# Shaping a minibinder for a Sulfolobales peptidase A2 protein

A leucine on an exposed strand marks this site, offering a hydrophobic patch among lysines and arginines. It belongs to the target, a peptidase A2 domain-containing protein from Sulfolobales.

Target sequence: MSLNPSKKTLKVIKFSDFYGNLIPLLKIRFECPKLGRDKLVLGLIDTGSRYTVVNKYTANECFTEDEMRSRYVDRVIINNREYYRYSFRFSFPQLDEISWNFNAAIIEYNPYPEEIVPAVILGREDFLRNIIVCMYKSEWMTLYID

The starting design, a helical minibinder of 82 residues: MSKYVKIYRKAKGDVLKEYKFLKLIIRDADGSKSPLEFVKEEFKQFKEAGYSKDEAKGVMSEVAGDQPRDAYKKIMKFLDSQ

Modelled complex:
Amino acid sequence: MSLNPSKKTLKVIKFSDFYGNLIPLLKIRFECPKLGRDKLVLGLIDTGSRYTVVNKYTANECFTEDEMRSRYVDRVIINNREYYRYSFRFSFPQLDEISWNFNAAIIEYNPYPEEIVPAVILGREDFLRNIIVCMYKSEWMTLYID
Amino acid sequence: MSKYVKIYRKAKGDVLKEYKFLKLIIRDADGSKSPLEFVKEEFKQFKEAGYSKDEAKGVMSEVAGDQPRDAYKKIMKFLDSQ
């Protein structure tokens, strides 16, 4: 991979501090037609995840079953379990409101009240293929699109 | 100084704290009689607190982005005129 910075603006973003755990989070505007609006959620940048993931409860809040069916893409295997992928629009306020459609697997997981549970896991095949992310000592990162 | 300006000053630069700030101000705008008038007042309060027009517009644009479509359109029309 060539690290040849484009003339596009770099965005510098600090890792979020959650009880000493430094976390690479982004704000995401997730489309939410069932509610007639977009919904602000958190996305975790995760180089360890092949696929982008959307929490099942978030998807159900924002889409009817019919809307989900019309967005169906394929099936994927994650940790020896089958999941369905769907196409969703993600907008990134911190990246000049750039908007992408990514294929995301829907996975059910429950948040605990005392924890930060991102509604979106930004994986390698969708998010990281479209953006350059440089991380510095788990303290901050730079993001830009070439 | 409005309470949102005070909270924003402490949150600026940390995504998690900014997210929590935004969820709060979005909820309060949603619960107001007019999200547009709420945004107009807070835009003014941010500018009076010394934030640039561009930064105040940026914050209020993020508030608008999680509003119903008709309110979003009205808010963005206002912000674009500033």

All structures and binding outcomes here are computed predictions of the interface, with no experiment behind them.

That leucine is target L40. The binder initially meets it with Y19, L22 and K23 from helix 2 and D66 from helix 4. Around it, binder E18 and E62 form salt bridges with target K27, and binder D30 pairs with target R37. Each mutant is made from the running best and compared with it.

1. The mutant L16I, Y19F, D66Y is predicted to bind better than the start. Binder I16 gives up a backbone hydrogen bond to target S16 but lies against target S16, F18 and L25. Binder F19 keeps target L40, V41 and L42 and adds I116. Binder Y66 loses the aspartate's hydrogen bond to the target L40 backbone, but reaches target R29 and D38 as well as K39 and L40. Broader packing may outweigh the lost bonds, though no single replacement can take the credit. All three carry forward.

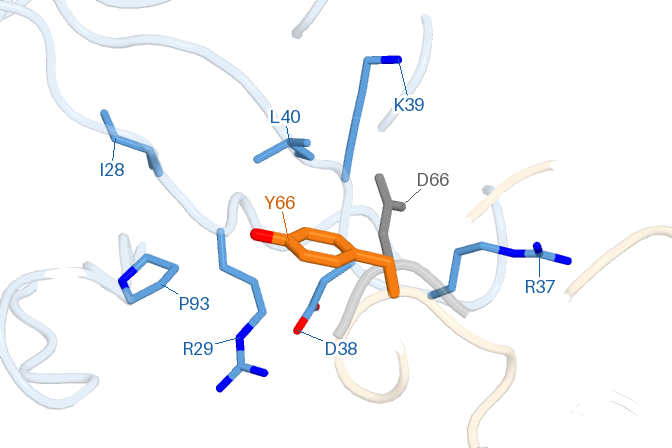
D66Y beside target R29, D38, K39 and L40, with the old side chain gray, the new one orange and target residues blue. Each close-up shows one of several predicted models, with close polar atoms joined by dashes; the text goes by what most predictions agree on, which may be fewer bonds.

2. With K53N, Y66E and Q67L, predicted binding is about the same. Binder position 53 has no lasting target contact, and 67 only grazes target R37. Binder E66 lets go of target R29 and D38 but restores the hydrogen bond to the target L40 backbone, which may compensate for the missing ring. The running best stays.

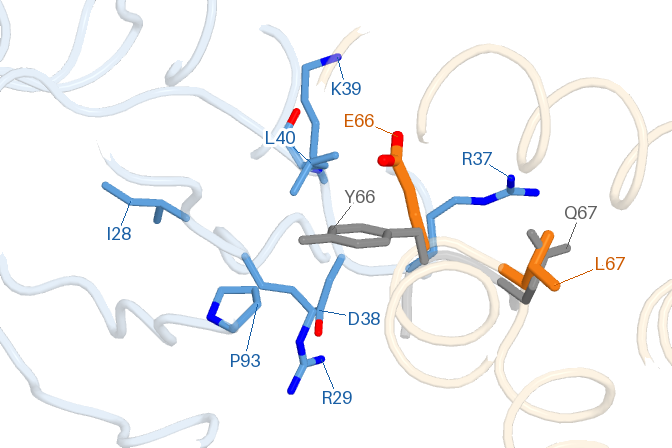
Y66E and Q67L near target R29, R37, K39 and L40.

3. Combining V15R, G65A and P68L gives a mutant predicted to bind far worse. Previously, binder V15 rested on target L25, binder P68 met target R37, and binder G65 skimmed target R29 and D38. The mutant cannot be placed reliably. All three side chains grow, so crowding is one possible cause.

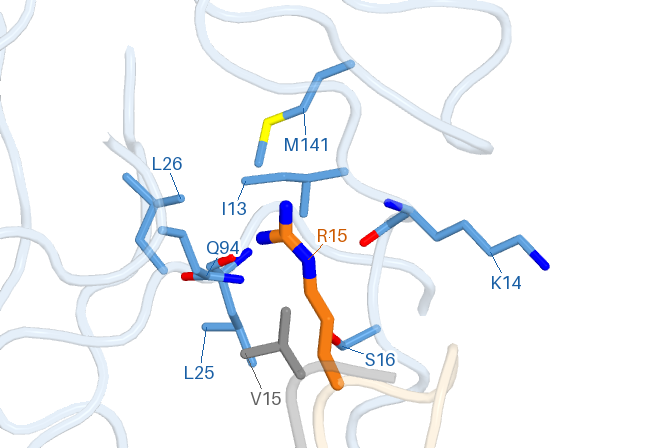
V15R overlaid on the earlier pose, near target S16, L25 and L26.

4. L22Y with Y66N is also predicted to bind far worse. Binder L22 and Y66 both covered target L40, and no dependable arrangement remains. Adding a bulky ring on one side of that leucine while removing one on the other may spoil the fit.

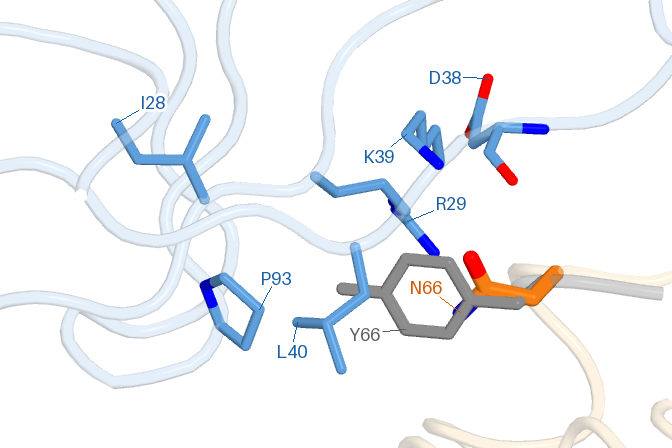
Y66N overlaid on the earlier pose, near target R29, K39 and L40.

5. The replacements E18P, I26K and E62Q make predicted binding far worse. They remove both acids that paired with target K27 and put a charge where binder I26 brushed target L40. Proline can also distort helix 2. With the mutant's placement uncertain, these causes cannot be separated.

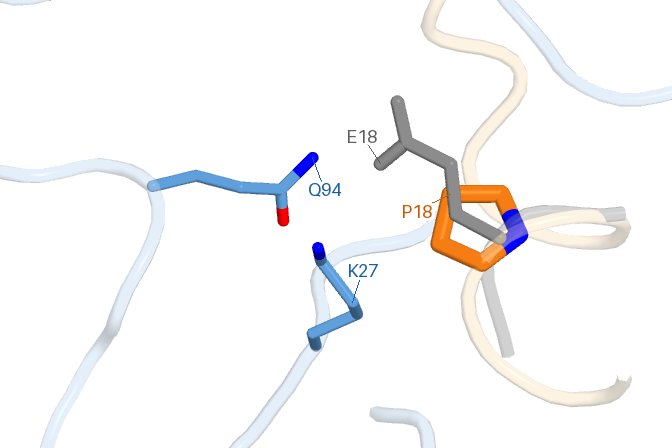
E18P overlaid on the earlier pose, near target K27 and Q94.

6. A mutant carrying G13Q, F19L and D30E is predicted to bind far worse, and yields no trustworthy complex. Leucine may cover less of target L40, V41, L42 and I116 than the binder's ring did. The longer acid could also shift the salt bridge to target R37, and the binder loop near target K14 loses a flexible glycine.

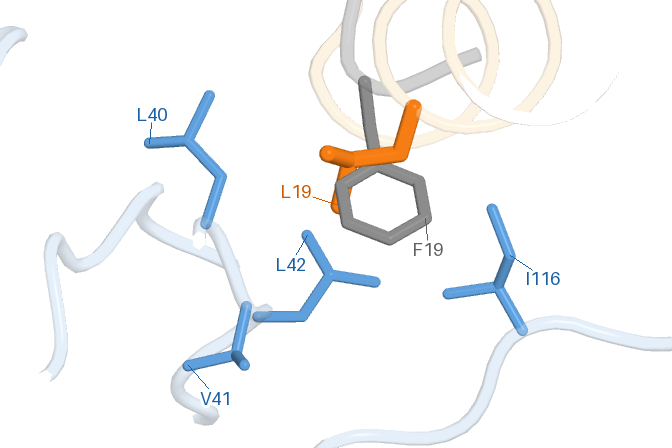
F19L with target L40, V41, L42 and I116.

7. E18Q and K20V together are predicted to bind far worse. Glutamine has roughly the shape of binder E18 but cannot form its salt bridge with target K27. Valine is shorter than binder K20, which reached target I116, and suits a helix less well. Either might explain why no clear binding position emerges.

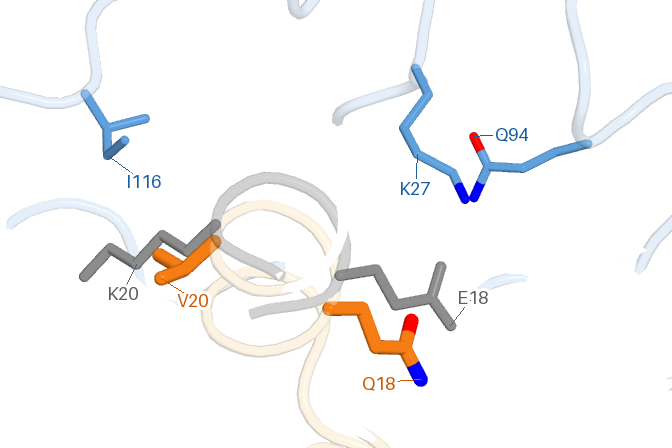
E18Q and K20V overlaid on the earlier pose, near target K27 and I116.

8. With Y51F and Q67M, the design is predicted to bind better. Both sit in binder loops: position 51 has no persistent target contact, and 67 just skims target R37 before and after. The contacts do not explain the gain. This mutant becomes the running best.

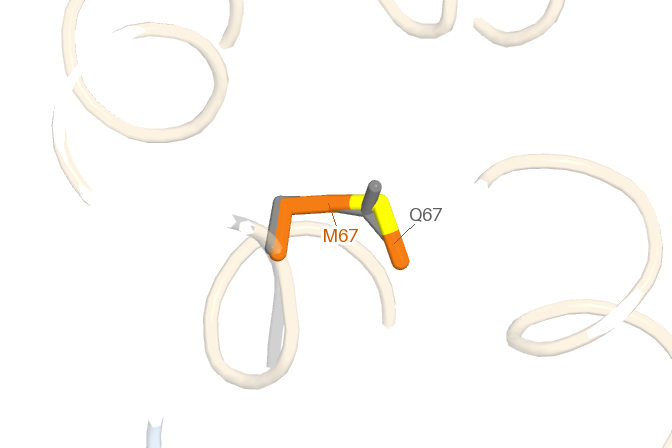
Q67M, with no target residue close enough to draw.

9. Y66D plus M67L is predicted to bind far worse, with no reliable placement. Losing the binder ring that spanned target R29, D38, K39 and L40 seems an obvious cause. Yet the start had aspartate here, and mutant 2 tolerated glutamate beside the same leucine, so the size of the loss is unexplained.

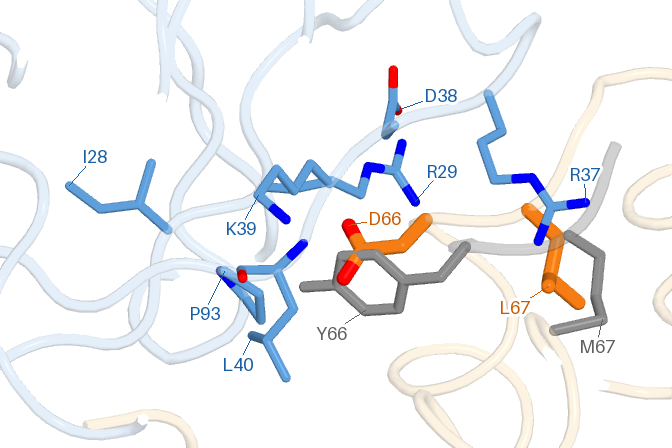
Y66D and M67L overlaid on the earlier pose, near target R29, R37 and L40.

10. Predicted binding is far worse for E18T, K20G and L22Q. These helix 2 replacements remove an acid facing target K27, delete the side chain touching target I116, and turn a nonpolar contact with target L40 polar. Glycine may loosen the helix too. No credible complex shows which matters most.

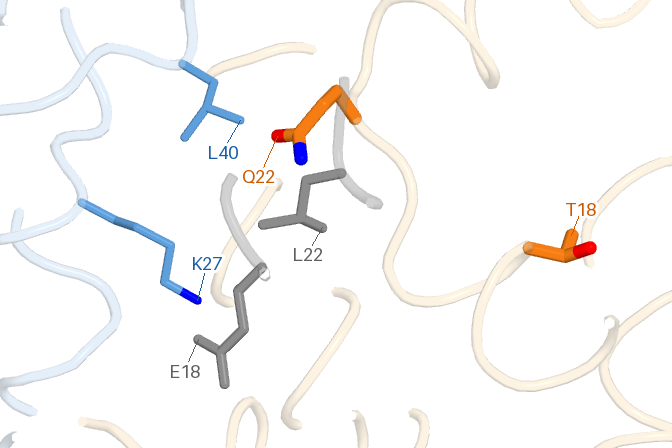
L22Q and E18T overlaid on the earlier pose, near target K27 and L40.

11. The pair K23M and R69M is predicted to bind far worse. Binder K23 sat close to the like charge of target K39, so a neutral residue might look helpful. However, that lysine also lay against target L40, while binder R69 grazed target G36. The new geometry is uncertain, and the old contacts offer no clear reason.

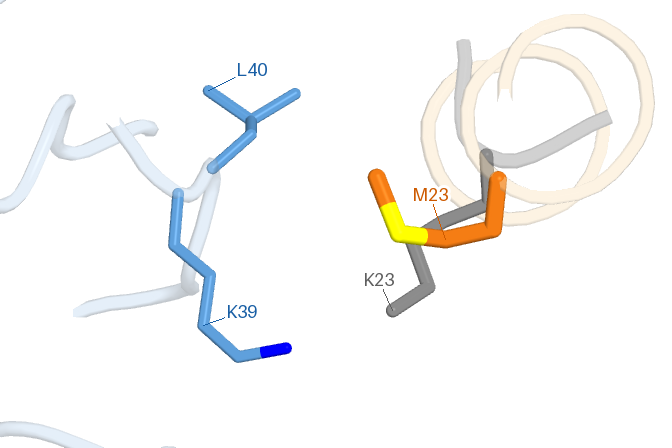
K23M with target K39 and L40.

12. With V15P, F19K and D30R, the mutant is predicted to bind far worse. It sits differently: binder P15 leaves target L25, binder K19 touches target K27 and L42 in place of the ring's broad patch, and binder R30 meets target Y19. A charge in the hydrophobic patch and a reversed charge opposite target R37 plausibly both disfavor the old arrangement.

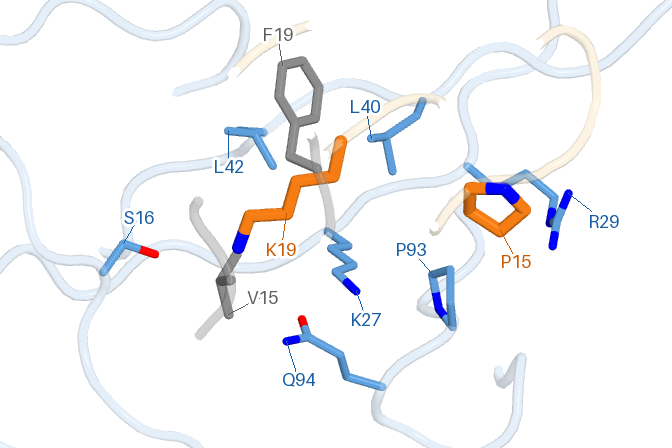
F19K and V15P with target K27, R29, L40 and L42.

13. V15E, F19Y and K20L likewise give far worse predicted binding. Binder E15 loses target L25, binder Y19 holds target L40 through L42 but loses E115 and I116, and binder position 20 shifts from target I116 to E115. Binder I16 also slips off target F18 and L25, and binder L22 off target K27. Extra polarity facing nonpolar surface may unsettle helix 2.

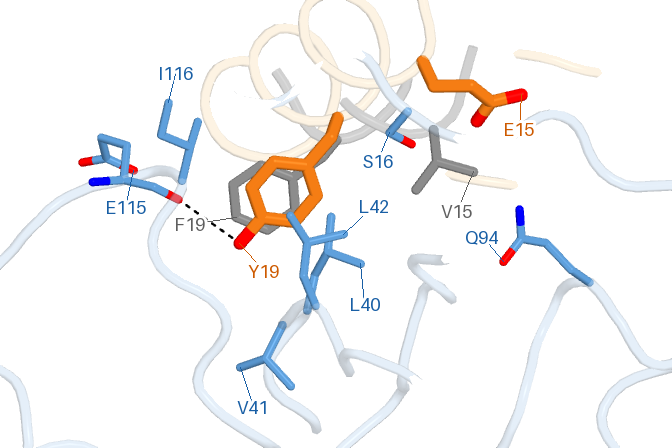
F19Y and V15E with target S16, L40, L42 and I116.

14. L22F with I26V leaves predicted binding essentially unchanged. Binder F22 only brushes target K27 and L40, where leucine sat snugly, and binder V26 loses a faint contact with target L40. These positions appear to allow some nonpolar variation. Neither replacement is kept.

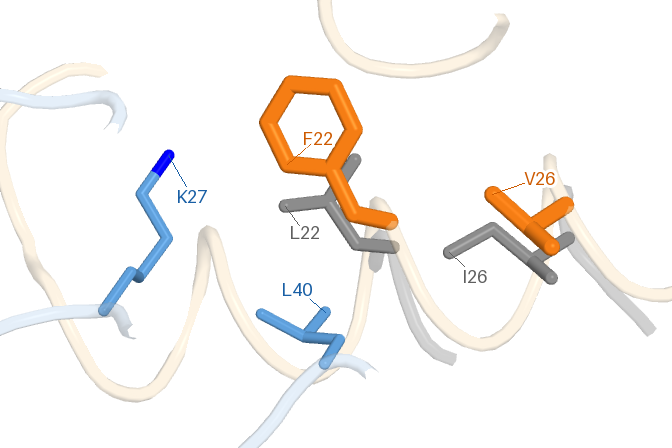
L22F and I26V with target K27 and L40.

15. The mutant I16H, F19E, Y66V is predicted to bind far worse. The binder relocates: its H16 has no stable contact, its E19 forms a salt bridge with target K27, and its V66 lands on target F18 and I116. The new salt bridge apparently cannot repay the disruption of three broad packing contacts.

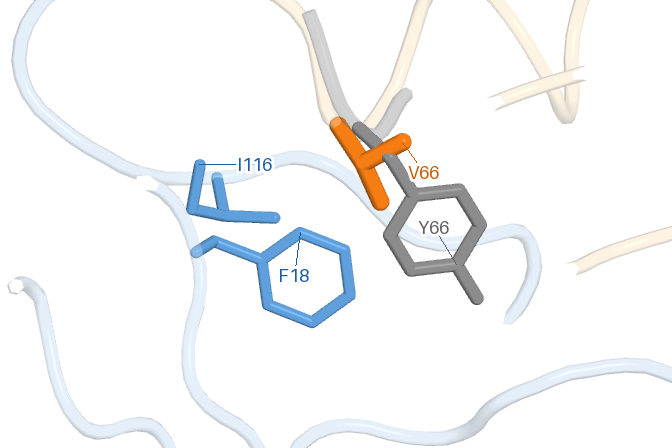
Y66V near target F18 and I116, with the old binder overlaid on the new pose.

16. I16K, G65D and R69L are together predicted to bind far worse, leaving no convincing complex. Binder I16 nestled among target S16, F18, L25 and I116, a mostly nonpolar setting that probably suits lysine poorly. Binder G65 and R69 made only glancing contacts, but their replacements may contribute.

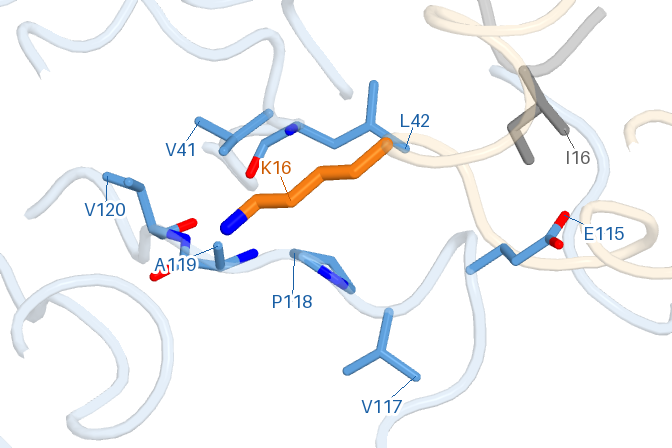
I16K overlaid on the earlier pose, near target V41, L42 and E115.

17. For L22W, E62Y and Y66Q, the prediction is far worse binding, with placement unresolved. Binder E62 paired with target K27 and leaned on target P93. Losing its charge while adding two large rings near that lysine may be costly, as may removing binder Y66 from target L40.

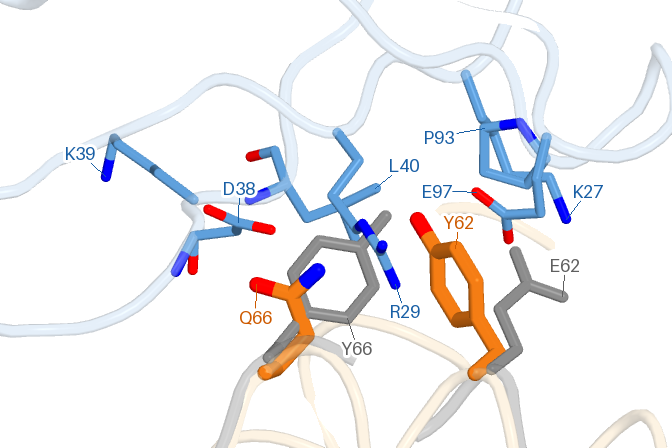
Y66Q and E62Y overlaid on the earlier pose, near target K27, L40 and P93.

18. A mutant with K23T, E62L and Y66W is predicted to bind far worse. An acidic partner of target K27 again disappears, and two side chains bordering target L40 change size. No dependable structure results, so the lost salt bridge is only one candidate explanation.

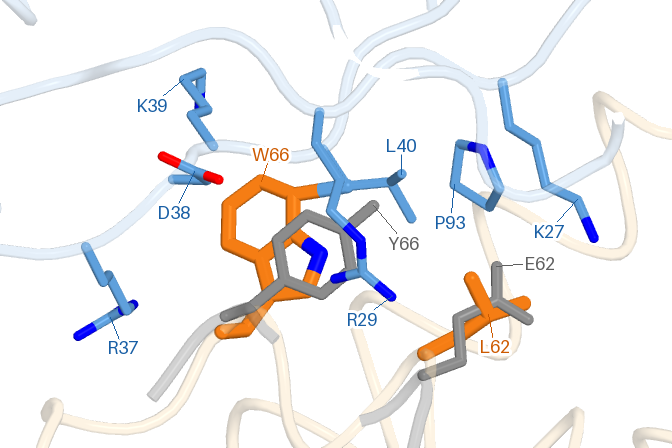
Y66W and E62L with target K27, R29, L40 and P93.

19. M60F, Y72K and M76K give a mutant predicted to bind better. Binder positions 60, in helix 4, and 76, in helix 5, make no lasting target contact, and binder K72 approaches the like charge of target R29. Elsewhere, binder K23 gains contact with target E115, and binder Y66 a backbone hydrogen bond to target R37. The benefit may be indirect, through adjusted helix packing. All three are kept.

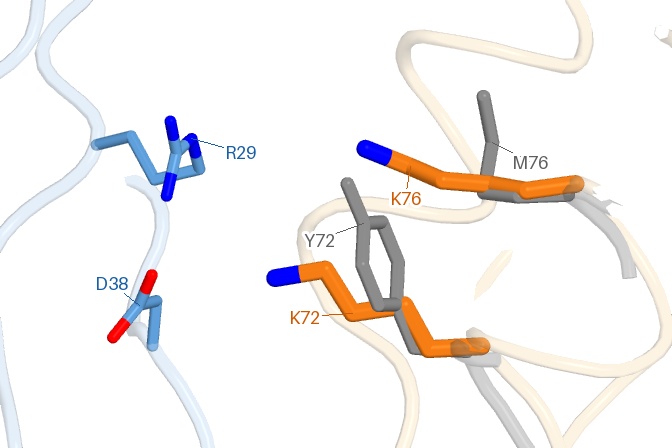
Y72K and M76K with target R29 and D38.

Mutant 19 is the best design overall. It carries L16I, Y19F, Y51F, M60F, D66Y, Q67M, Y72K and M76K, has a confidently modelled interface, and is predicted to bind far better than the start.

Final sequence: MSKYVKIYRKAKGDVIKEFKFLKLIIRDADGSKSPLEFVKEEFKQFKEAGFSKDEAKGVFSEVAGYMPRDAKKKIKKFLDSQ

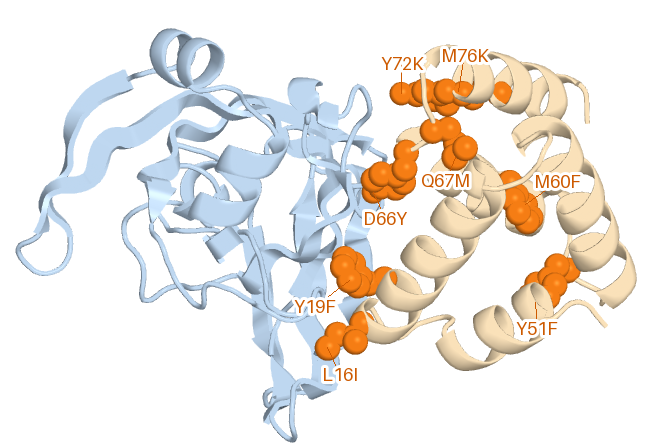
The final complex, with the target pale blue, the binder pale orange and side chains that differ from the start as orange spheres.

Because every mutant combines replacements, what this target wants at any one position remains an inference. The predictions favor nonpolar cover over target L40 and its neighbors: phenylalanine at binder position 19, leucine or perhaps phenylalanine at 22, and tyrosine at 66, although glutamate there is tolerated in one combination. They also favor branched nonpolar residues at binder 15 and 16, against target L25 and F18.

Around that center, the favored designs keep acids at binder 18 and 62 for target K27 and at binder 30 for target R37. They retain binder P68 against that arginine, and long lysines at binder 20 and 23 reaching target I116 and E115. The predictions argue against charges at binder 15, 16 or 19, removal of those acids, and proline or glycine in helix 2.